The starting design is an 89-residue minibinder that sits against a HEPN domain-containing protein from Geoalkalibacter, meeting it with a helix, several strands and a loop.

Target sequence: MNAAAHEWLAKAREDLLAVEKLADDDDLTSIAAFHAQQCAEKSLKAVLEAHGQKVPRTHDLVRLNELVQGCVAVECDEDVLGELSTVYLEARYPSDLGLLPHGRPLPSDIARYRQAVKAIYDKISCFLEKP

Starting design: MSRPPLTLEQVRRYRALIKREAGDARSLEEAARRILAVLRSLGLRVEELEVGEHLAKFEGPDFVVVAAMEEGRVEFVMYRTENARRRAQ

The predicted pose of the binder on its target:
């Protein structure tokens, strides 16, 4: 795994740790979801980097996953990826629209996001660190 | 009587069509208009459309589309809301 791909994964791991620390704080669900989105984004970008692909400047996790499927078969919850991409847009444009079904992420949403992005990070980390 | 739920394969195909038809829009309003036209041409019911200053949101019975203008390009997401059918109870 090249140095740039390793850097992507290291940053993704920091975001995953943030999700883990925030997961039980009902007041910080938007922040936890933001870090979940970042964890998934950086994990998927690490795959593209490791395979010599152009790393697009997008936060659309579904698009990134589509590109990654051309390099490695990582099973992702595409519905969660879509929801997390919307969380990023809301964080960027606060007070514009209510983008989530309940106005902000619920604690049960964070549990789903945490599980999904941990699975993505673990699978990609395992795949890219193979000898 | 109700239509079958969207599949992930349909969502992938619909995302590709939206990118083709709306991807070169030059404003959020133009993007929203083109996306709405695409969704309607696919037979998807749009139950609510909101256009804010930076975002446009399309809600259907089992899907959501959100669009924004990022660096002069249309960026959008489309995803299924599996819980949307439960809330209609």
């Amino acid at each position: 795994m090249n140095a740039a791909a390793h850097e992507w994964l290291a940053k993704a791991r920091e975001d995953l740790l943030a999700v883990e620390k925030l997961a039980d704080d009902d007041d910080l669900t938007s922040i936890a979801a933001f870090h979940a989105q970042q964890c998934a984004e950086k994990s998927l970008k690490a795959v593209l980097e490791a395979h010599g692909q152009k790393v697009p400047r997008t936060h659309d996790l579904v698009r990134l996953n589509e590109l990654v499927q051309g390099c490695v078969a990582v099973e992702c919850d595409e519905d969660v990826l879509g929801e997390l991409s919307t969380v990023y847009l809301e964080a960027r444009y606060p007070s514009d629209l209510g983008l989530l079904p309940h106005g902000r992420p619920l604690p049960s949403d964070i549990a789903r996001y945490r599980q999904a992005v941990k699975a993505i990070y673990d699978k990609i980390s395992c795949f890219l660190e193979k000898p | 009587m109700s239509r079958p739920p969207l599949t992930l394969e349909q969502v992938r195909r619909y995302r590709a069509l939206i990118k083709r038809e709306a991807g070169d829009a030059r404003s959020l309003e133009e993007a929203a208009r083109r996306i709405l036209a695409v969704l309607r041409s696919l037979g998807l019911r749009v139950e609510e459309l909101e256009v804010g200053e930076h975002l446009a949101k399309f809600e259907g019975p089992d899907f959501v589309v959100v669009a924004a203008m990022e660096e002069g390009r249309v960026e959008f997401v489309m995803y299924r809301t599996e819980n949307a059918r439960r809330r209609a109870q």

On the binder's first helix, Leu8 and Arg12 meet target Glu78, while Arg15 forms salt bridges with target Asp60 and Glu66. The binder loop from Glu53 to Leu55 hydrogen-bonds through its backbone to target Asp96. The third and fourth strands lie along the target's helical stretch from Asp79 to Arg92.

All structures and binding changes described here are computational predictions, not experimental observations. Each mutant makes one change to the baseline, the best binder so far, which is initially the starting design.

## Mutant 1: p.Glu70Met

Problem: What happens when p.Glu70Met replaces an acid on the binder's third strand with a flexible, nonpolar side chain?

Solution: The mutant is expected to bind about as well as the baseline, which stays. Glu70 makes a salt bridge with target Arg92 and a hydrogen bond to target Tyr93, whereas methionine only grazes target Tyr88, Leu89 and Tyr93. Those polar contacts seem dispensable.

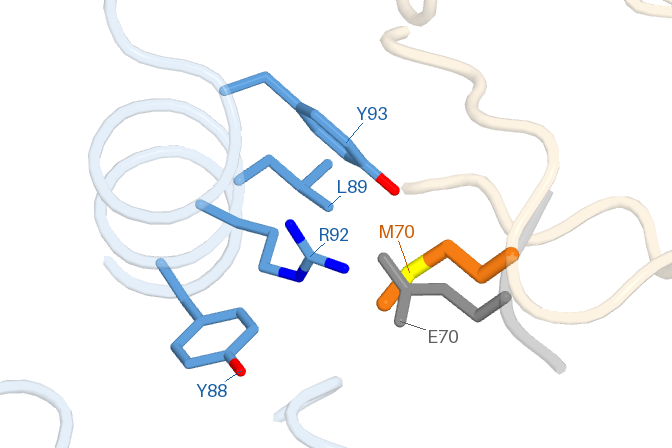
The p.Glu70Met site, with the old side chain gray, the new one orange, and target Tyr88, Leu89, Arg92 and Tyr93 blue. Only one of the repeated predictions is pictured each time, with dashes for its possible hydrogen bonds; the description keeps to bonds found in a majority of the models.

## Mutant 2: p.Tyr79Ser

Problem: How does the binder respond when p.Tyr79Ser removes a ring from its fourth strand?

Solution: Predicted binding holds steady, and the change is not kept. Tyrosine rests on target Gly82, Glu83 and Thr86; serine reaches only Gly82. Meanwhile, binder Lys57 trades its hydrogen bonds to the target backbone for a salt bridge with target Glu90, which may compensate.

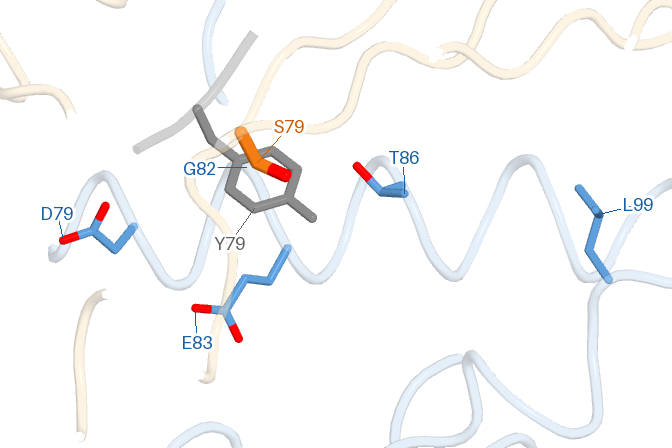
The p.Tyr79Ser site with target Gly82, Glu83 and Thr86.

## Mutant 3: p.Lys57Ala

Problem: What follows when p.Lys57Ala trims a second-strand lysine to a methyl group?

Solution: This mutant is expected to be a weaker binder, so lysine stays. Lys57 lies against target Leu99 and hydrogen-bonds to the backbone of target Gly98 and Leu99. Alanine merely brushes target Leu97. Binder Glu50 and Leu55 lose contacts too, suggesting that lysine helps seat this region.

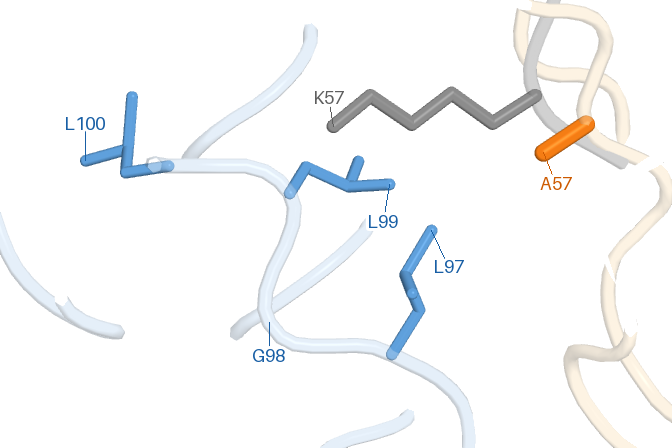
The p.Lys57Ala site beside target Leu97 through Leu100.

## Mutant 4: p.Lys19Gln

Problem: Does it matter if p.Lys19Gln removes a positive charge from the first helix?

Solution: Little difference in binding is expected, and the baseline stands. Lys19 sits near the similarly charged target Arg63, while glutamine makes no lasting contact. Any repulsion relieved is probably small.

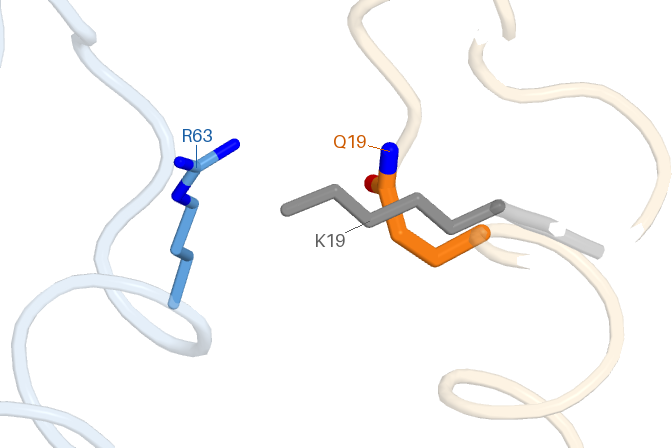
The p.Lys19Gln site with target Arg63.

## Mutant 5: p.Met69Phe

Problem: What does an aromatic ring on the third strand, from p.Met69Phe, do?

Solution: The mutant is expected to be neither a stronger nor a weaker binder, and is set aside. Met69 only skims target Tyr93, and phenylalanine finds no steady partner, so the position appears peripheral.

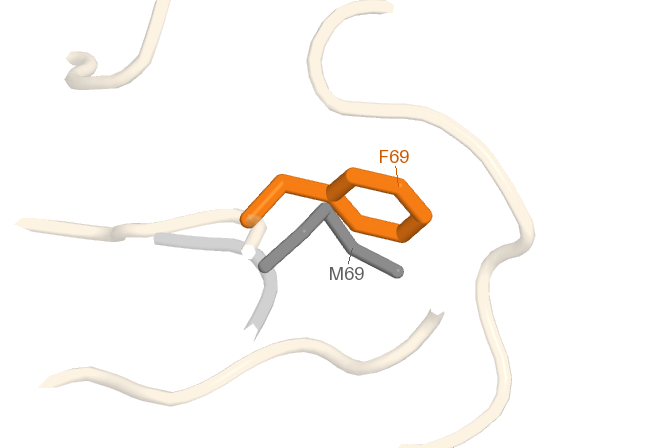
The p.Met69Phe site, with no target residue near enough to draw.

## Mutant 6: p.Glu50Ile

Problem: On the first strand, p.Glu50Ile swaps an acid for a branched hydrocarbon. How does it fare?

Solution: Expected binding is about the same, leaving the baseline in place. Glutamate leans on target Leu97, and isoleucine on target Leu99. Although a nonpolar group suits a leucine neighbour, binder Val66 and Glu70 lose packing elsewhere, perhaps cancelling any benefit.

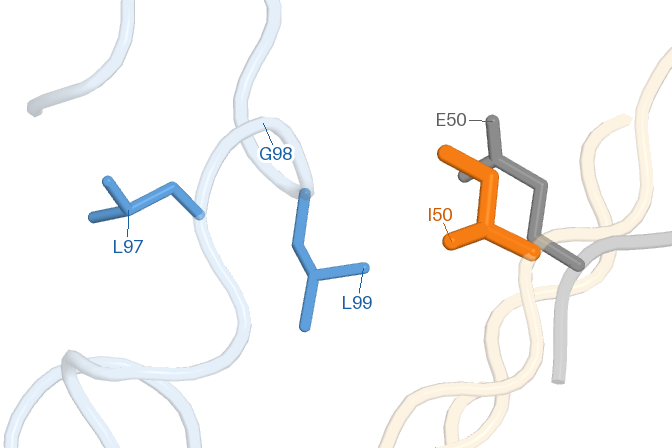
The p.Glu50Ile site with target Leu97, Gly98 and Leu99.

## Mutant 7: p.His54Arg

Problem: What comes of placing a long, basic side chain in the binder's loop with p.His54Arg?

Solution: A comparable binder is expected, and histidine remains. Both residues rest on target Tyr93 and hydrogen-bond through their backbone to target Asp96, although arginine no longer packs against Asp96. A backbone bond needs no particular side chain, which may explain the tolerance.

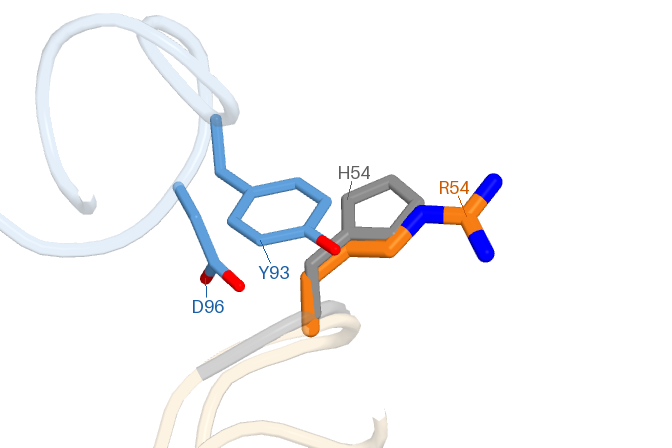
The p.His54Arg site with target Tyr93 and Asp96.

## Mutant 8: p.Glu75Leu

Problem: How does binding respond when p.Glu75Leu makes a fourth-strand position nonpolar?

Solution: It is predicted to stay level, so the change is dropped. Glutamate's hydrogen bond to target Thr58 gives way to glancing contact with target Asp60 and Leu89, and binder Glu70 loses its bond to target Tyr93. Neither bond appears essential.

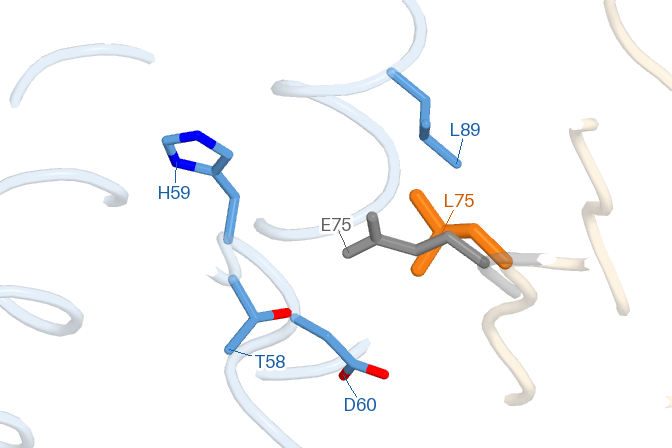
The p.Glu75Leu site with target Thr58, Asp60 and Leu89.

## Mutant 9: p.Glu50Arg

Problem: What if p.Glu50Arg reverses the charge at this first-strand position?

Solution: The mutant is expected to be a stronger binder and becomes the baseline. Packing moves from target Leu97 to Leu99, as it does with isoleucine, so that shift alone cannot explain the gain. No new salt bridge appears, and binder Lys57 and Glu70 lose some contact. Positive charge may suit the wider target surface, which includes Glu90 and Asp96.

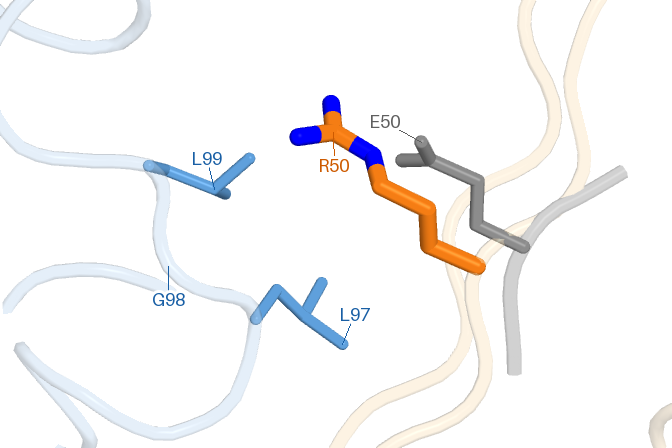
The p.Glu50Arg site with target Leu97, Gly98 and Leu99.

## Mutant 10: p.Leu8Asn

Problem: In the first helix, p.Leu8Asn substitutes a polar amide of similar size. What is the effect?

Solution: A weaker binder is expected, and leucine is retained. Leu8 touches target Glu78 and Asp79 only lightly in this baseline, while asparagine packs against Glu78 and hydrogen-bonds to Asp79. These contacts do not explain the loss; leucine may support the binder's helix better.

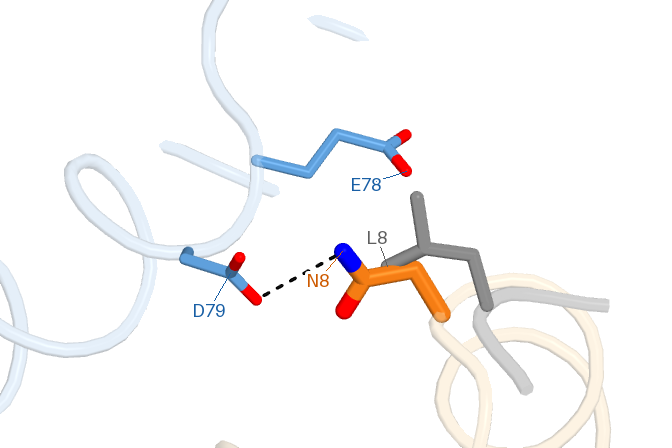
The p.Leu8Asn site with target Glu78 and Asp79.

## Mutant 11: p.Tyr79Arg

Problem: How does p.Tyr79Arg, which exchanges the fourth-strand ring for a long cation, compare with the baseline?

Solution: It is expected to make a stronger binder, and joins p.Glu50Arg in the baseline. Arginine preserves tyrosine's packing against target Gly82, Glu83 and Thr86 and adds a hydrogen bond to Thr86. That bond, together with positive charge near Glu83, plausibly supplies what tyrosine and serine do not.

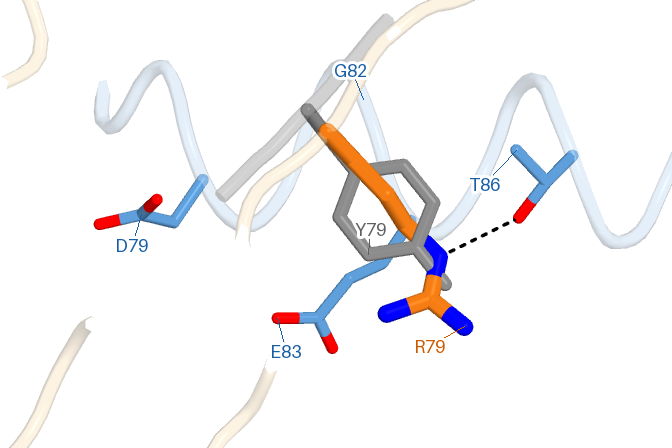
The p.Tyr79Arg site with target Asp79, Gly82, Glu83 and Thr86.

## Mutant 12: p.Val77Ile

Problem: Does the extra carbon that p.Val77Ile adds to the fourth strand make a difference?

Solution: Hardly any is predicted, so valine stays. Both side chains cover target Gly82 and Ser85, but isoleucine meets target Leu89 in place of Thr86. Elsewhere, packing on target Leu99 increases while binder Lys57 loses its salt bridge to target Glu90, possibly an even trade.

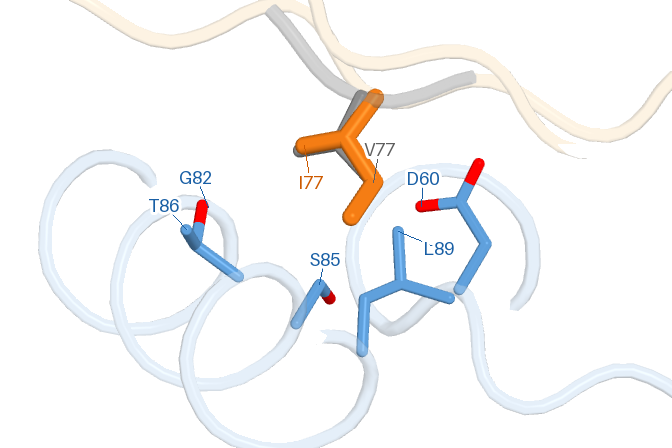
The p.Val77Ile site with target Gly82, Ser85, Thr86 and Leu89.

## Mutant 13: p.Leu8Arg

Problem: What results when p.Leu8Arg adds a positive charge to the first helix?

Solution: This mutant is expected to be a much weaker binder and is discarded. Leucine's packing against target Glu78 is replaced by salt bridges with target Asp77 and Asp79. Those look favorable and do not account for the drop. As with asparagine, losing leucine's shape and nonpolar character may outweigh new polar contacts.

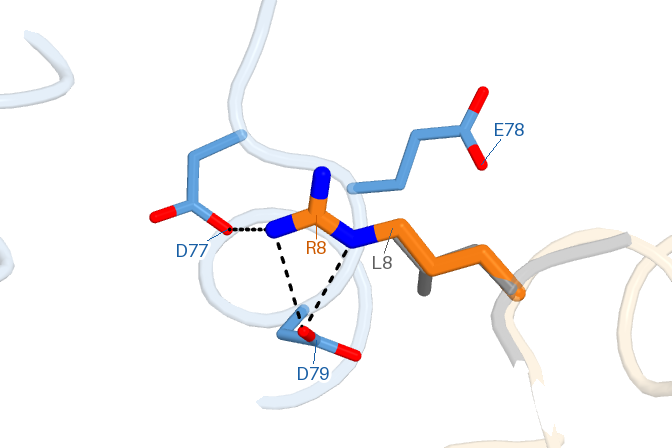
The p.Leu8Arg site with target Asp77, Glu78 and Asp79.

## Mutant 14: p.Lys19Arg

Problem: Also on the first helix, p.Lys19Arg exchanges one base for another. Does binding shift?

Solution: No real shift is expected, and the baseline is unchanged. Lys19 has no persistent target contact in this baseline, while arginine approaches the positive target Arg63. Together with the glutamine result, this suggests that the position matters little.

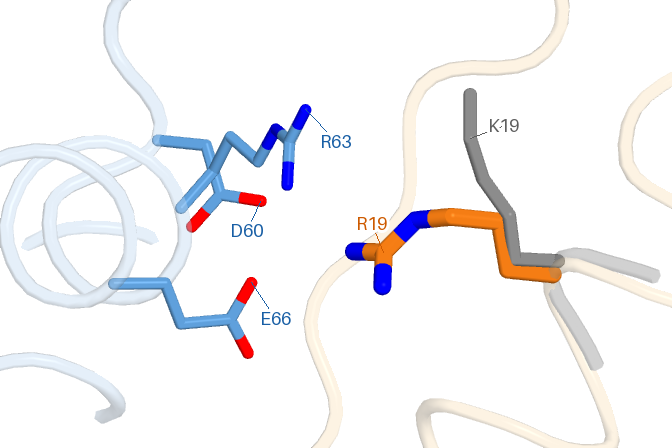
The p.Lys19Arg site with target Asp60, Arg63 and Glu66.

## Mutant 15: p.Phe76Tyr

Problem: What happens when p.Phe76Tyr adds a hydroxyl to a fourth-strand ring?

Solution: The mutant is expected to match the baseline and is not adopted. Either ring only grazes target Asp60, so the hydroxyl seems to have little to do. Elsewhere, binder His54 gains a hydrogen bond to target Asp96, and binder Lys19 nears target Arg63.

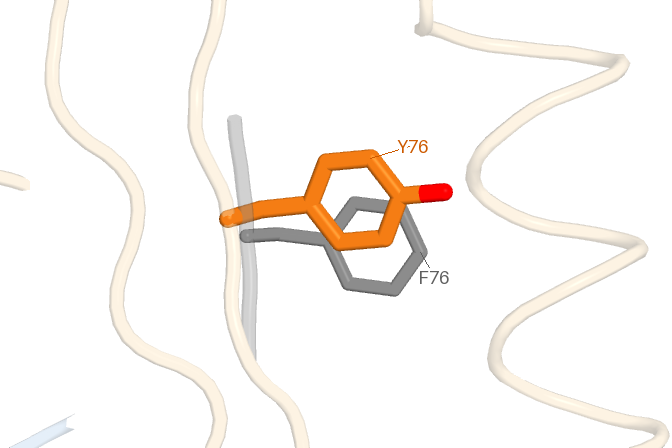
The p.Phe76Tyr site, with no target residue close enough to show.

## Mutant 16: p.Glu75Ser

Problem: How does the binder fare with a small, neutral fourth-strand residue from p.Glu75Ser?

Solution: Its predicted binding is much the same, so glutamate remains. In this baseline Glu75 lies near another acid, target Asp60. Serine removes that pairing but establishes no stable contact. As with leucine here, the side chain's identity seems unimportant.

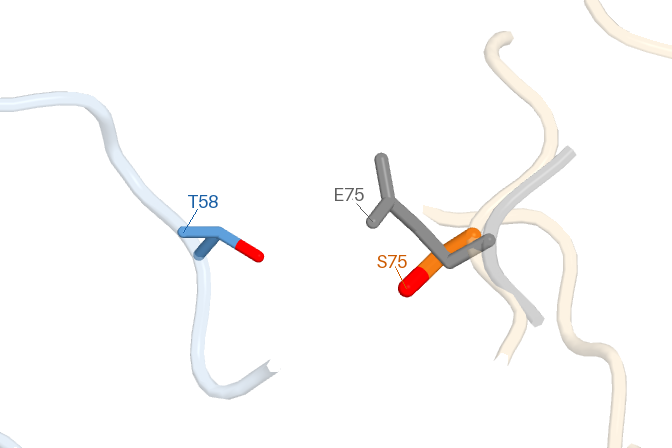
The p.Glu75Ser site with target Thr58.

## Mutant 17: p.Lys57Ala

Problem: What does the second-strand change p.Lys57Ala do now that the binder carries Arg50 and Arg79?

Solution: A much weaker binder is expected, and lysine again stays. Here Lys57 forms a salt bridge with target Glu90 and rests on target Leu97. Alanine just brushes target Leu97 and Leu100, and binder Leu55 also loses contact with Glu90. A new hydrogen bond from binder Arg50 to the backbone of target Leu99 apparently cannot compensate.

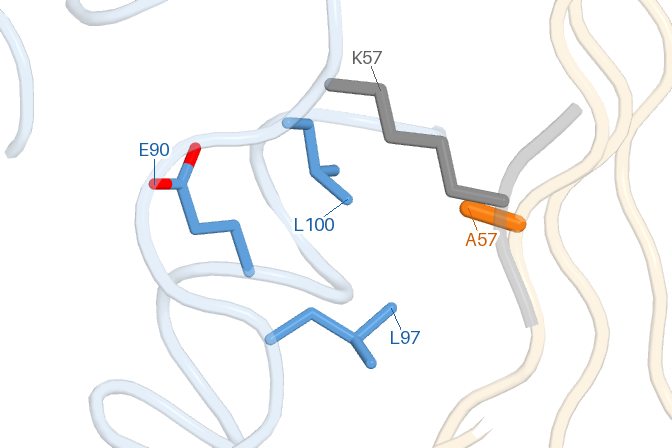
The p.Lys57Ala site with target Glu90, Leu97 and Leu100.

## Mutant 18: p.Leu8Tyr

Problem: What is the effect of an aromatic side chain in the first helix, introduced by p.Leu8Tyr?

Solution: The mutant is expected to be a weaker binder, so the baseline holds. Tyrosine keeps the packing against target Glu78 and adds a hydrogen bond to its backbone. The contacts again leave the loss unexplained, though all the replacements tried fit a preference for a compact, nonpolar residue.

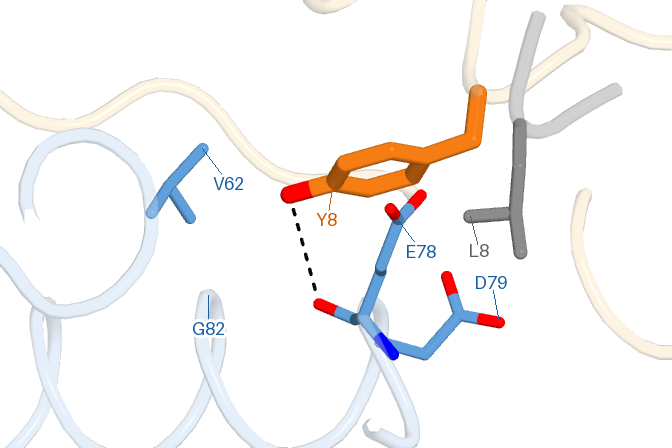
The p.Leu8Tyr site with target Val62, Glu78, Asp79 and Gly82.

## Mutant 19: p.Arg85Asp

Problem: On the third helix, p.Arg85Asp turns a long base into a short acid. What follows?

Solution: The result is expected to be a far weaker binder and is not kept. Arg85 forms a salt bridge with target Glu83 and packs against target Asp79 and Arg112, despite sharing the latter's charge. Aspartate holds none of these contacts and is probably repelled by the acids. Binder Val77 also loses its packing against target Gly82.

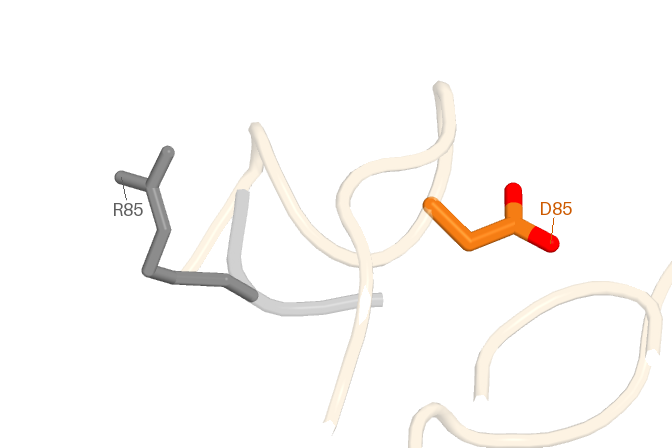
The p.Arg85Asp site, with the old binder laid onto the new pose and no target residue near enough to draw.

## What the target wants

The best design carries p.Glu50Arg and p.Tyr79Arg. It is expected to be a much stronger binder than the starting design, and its interface is predicted with confidence.

Final design: MSRPPLTLEQVRRYRALIKREAGDARSLEEAARRILAVLRSLGLRVEELRVGEHLAKFEGPDFVVVAAMEEGRVEFVMRRTENARRRAQ

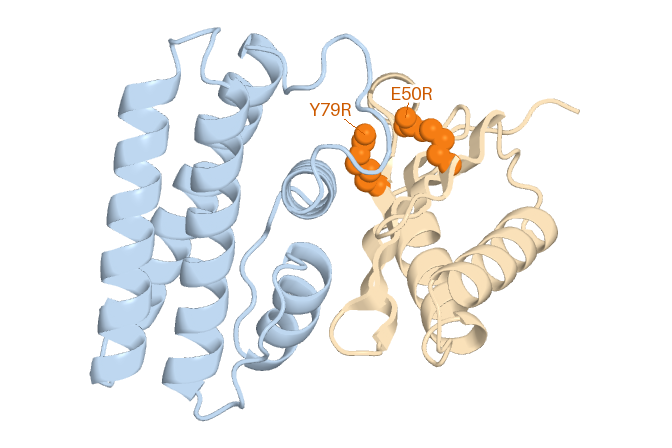
The final complex, with the target pale blue, the binder pale orange and the changed side chains as orange spheres.

The predictions favor long, basic binder side chains at particular sites: Lys57 beside target Glu90, Arg79 over target Glu83 and Thr86, and Arg85 paired with target Glu83. They also favor arginine at binder position 50, although no direct contact explains why. At binder position 8, they prefer leucine to every alternative tried.

The modelled interface also rests on binder residues that are never varied: Arg12, Arg15 and Arg80 pair with target Glu78, Asp60 and Asp79, respectively, and Val66 and Ala68 cover target Leu89. The backbone of binder residues 53 to 55 holds target Asp96, and either valine or isoleucine at binder position 77 fits over target Gly82 and Ser85. Binder positions 19, 54, 69, 70, 75 and 76 tolerate the changes tried without predicted gain.

The predictions argue against trimming binder Lys57, making binder position 85 acidic, or giving up binder Leu8 for an extra hydrogen bond or salt bridge.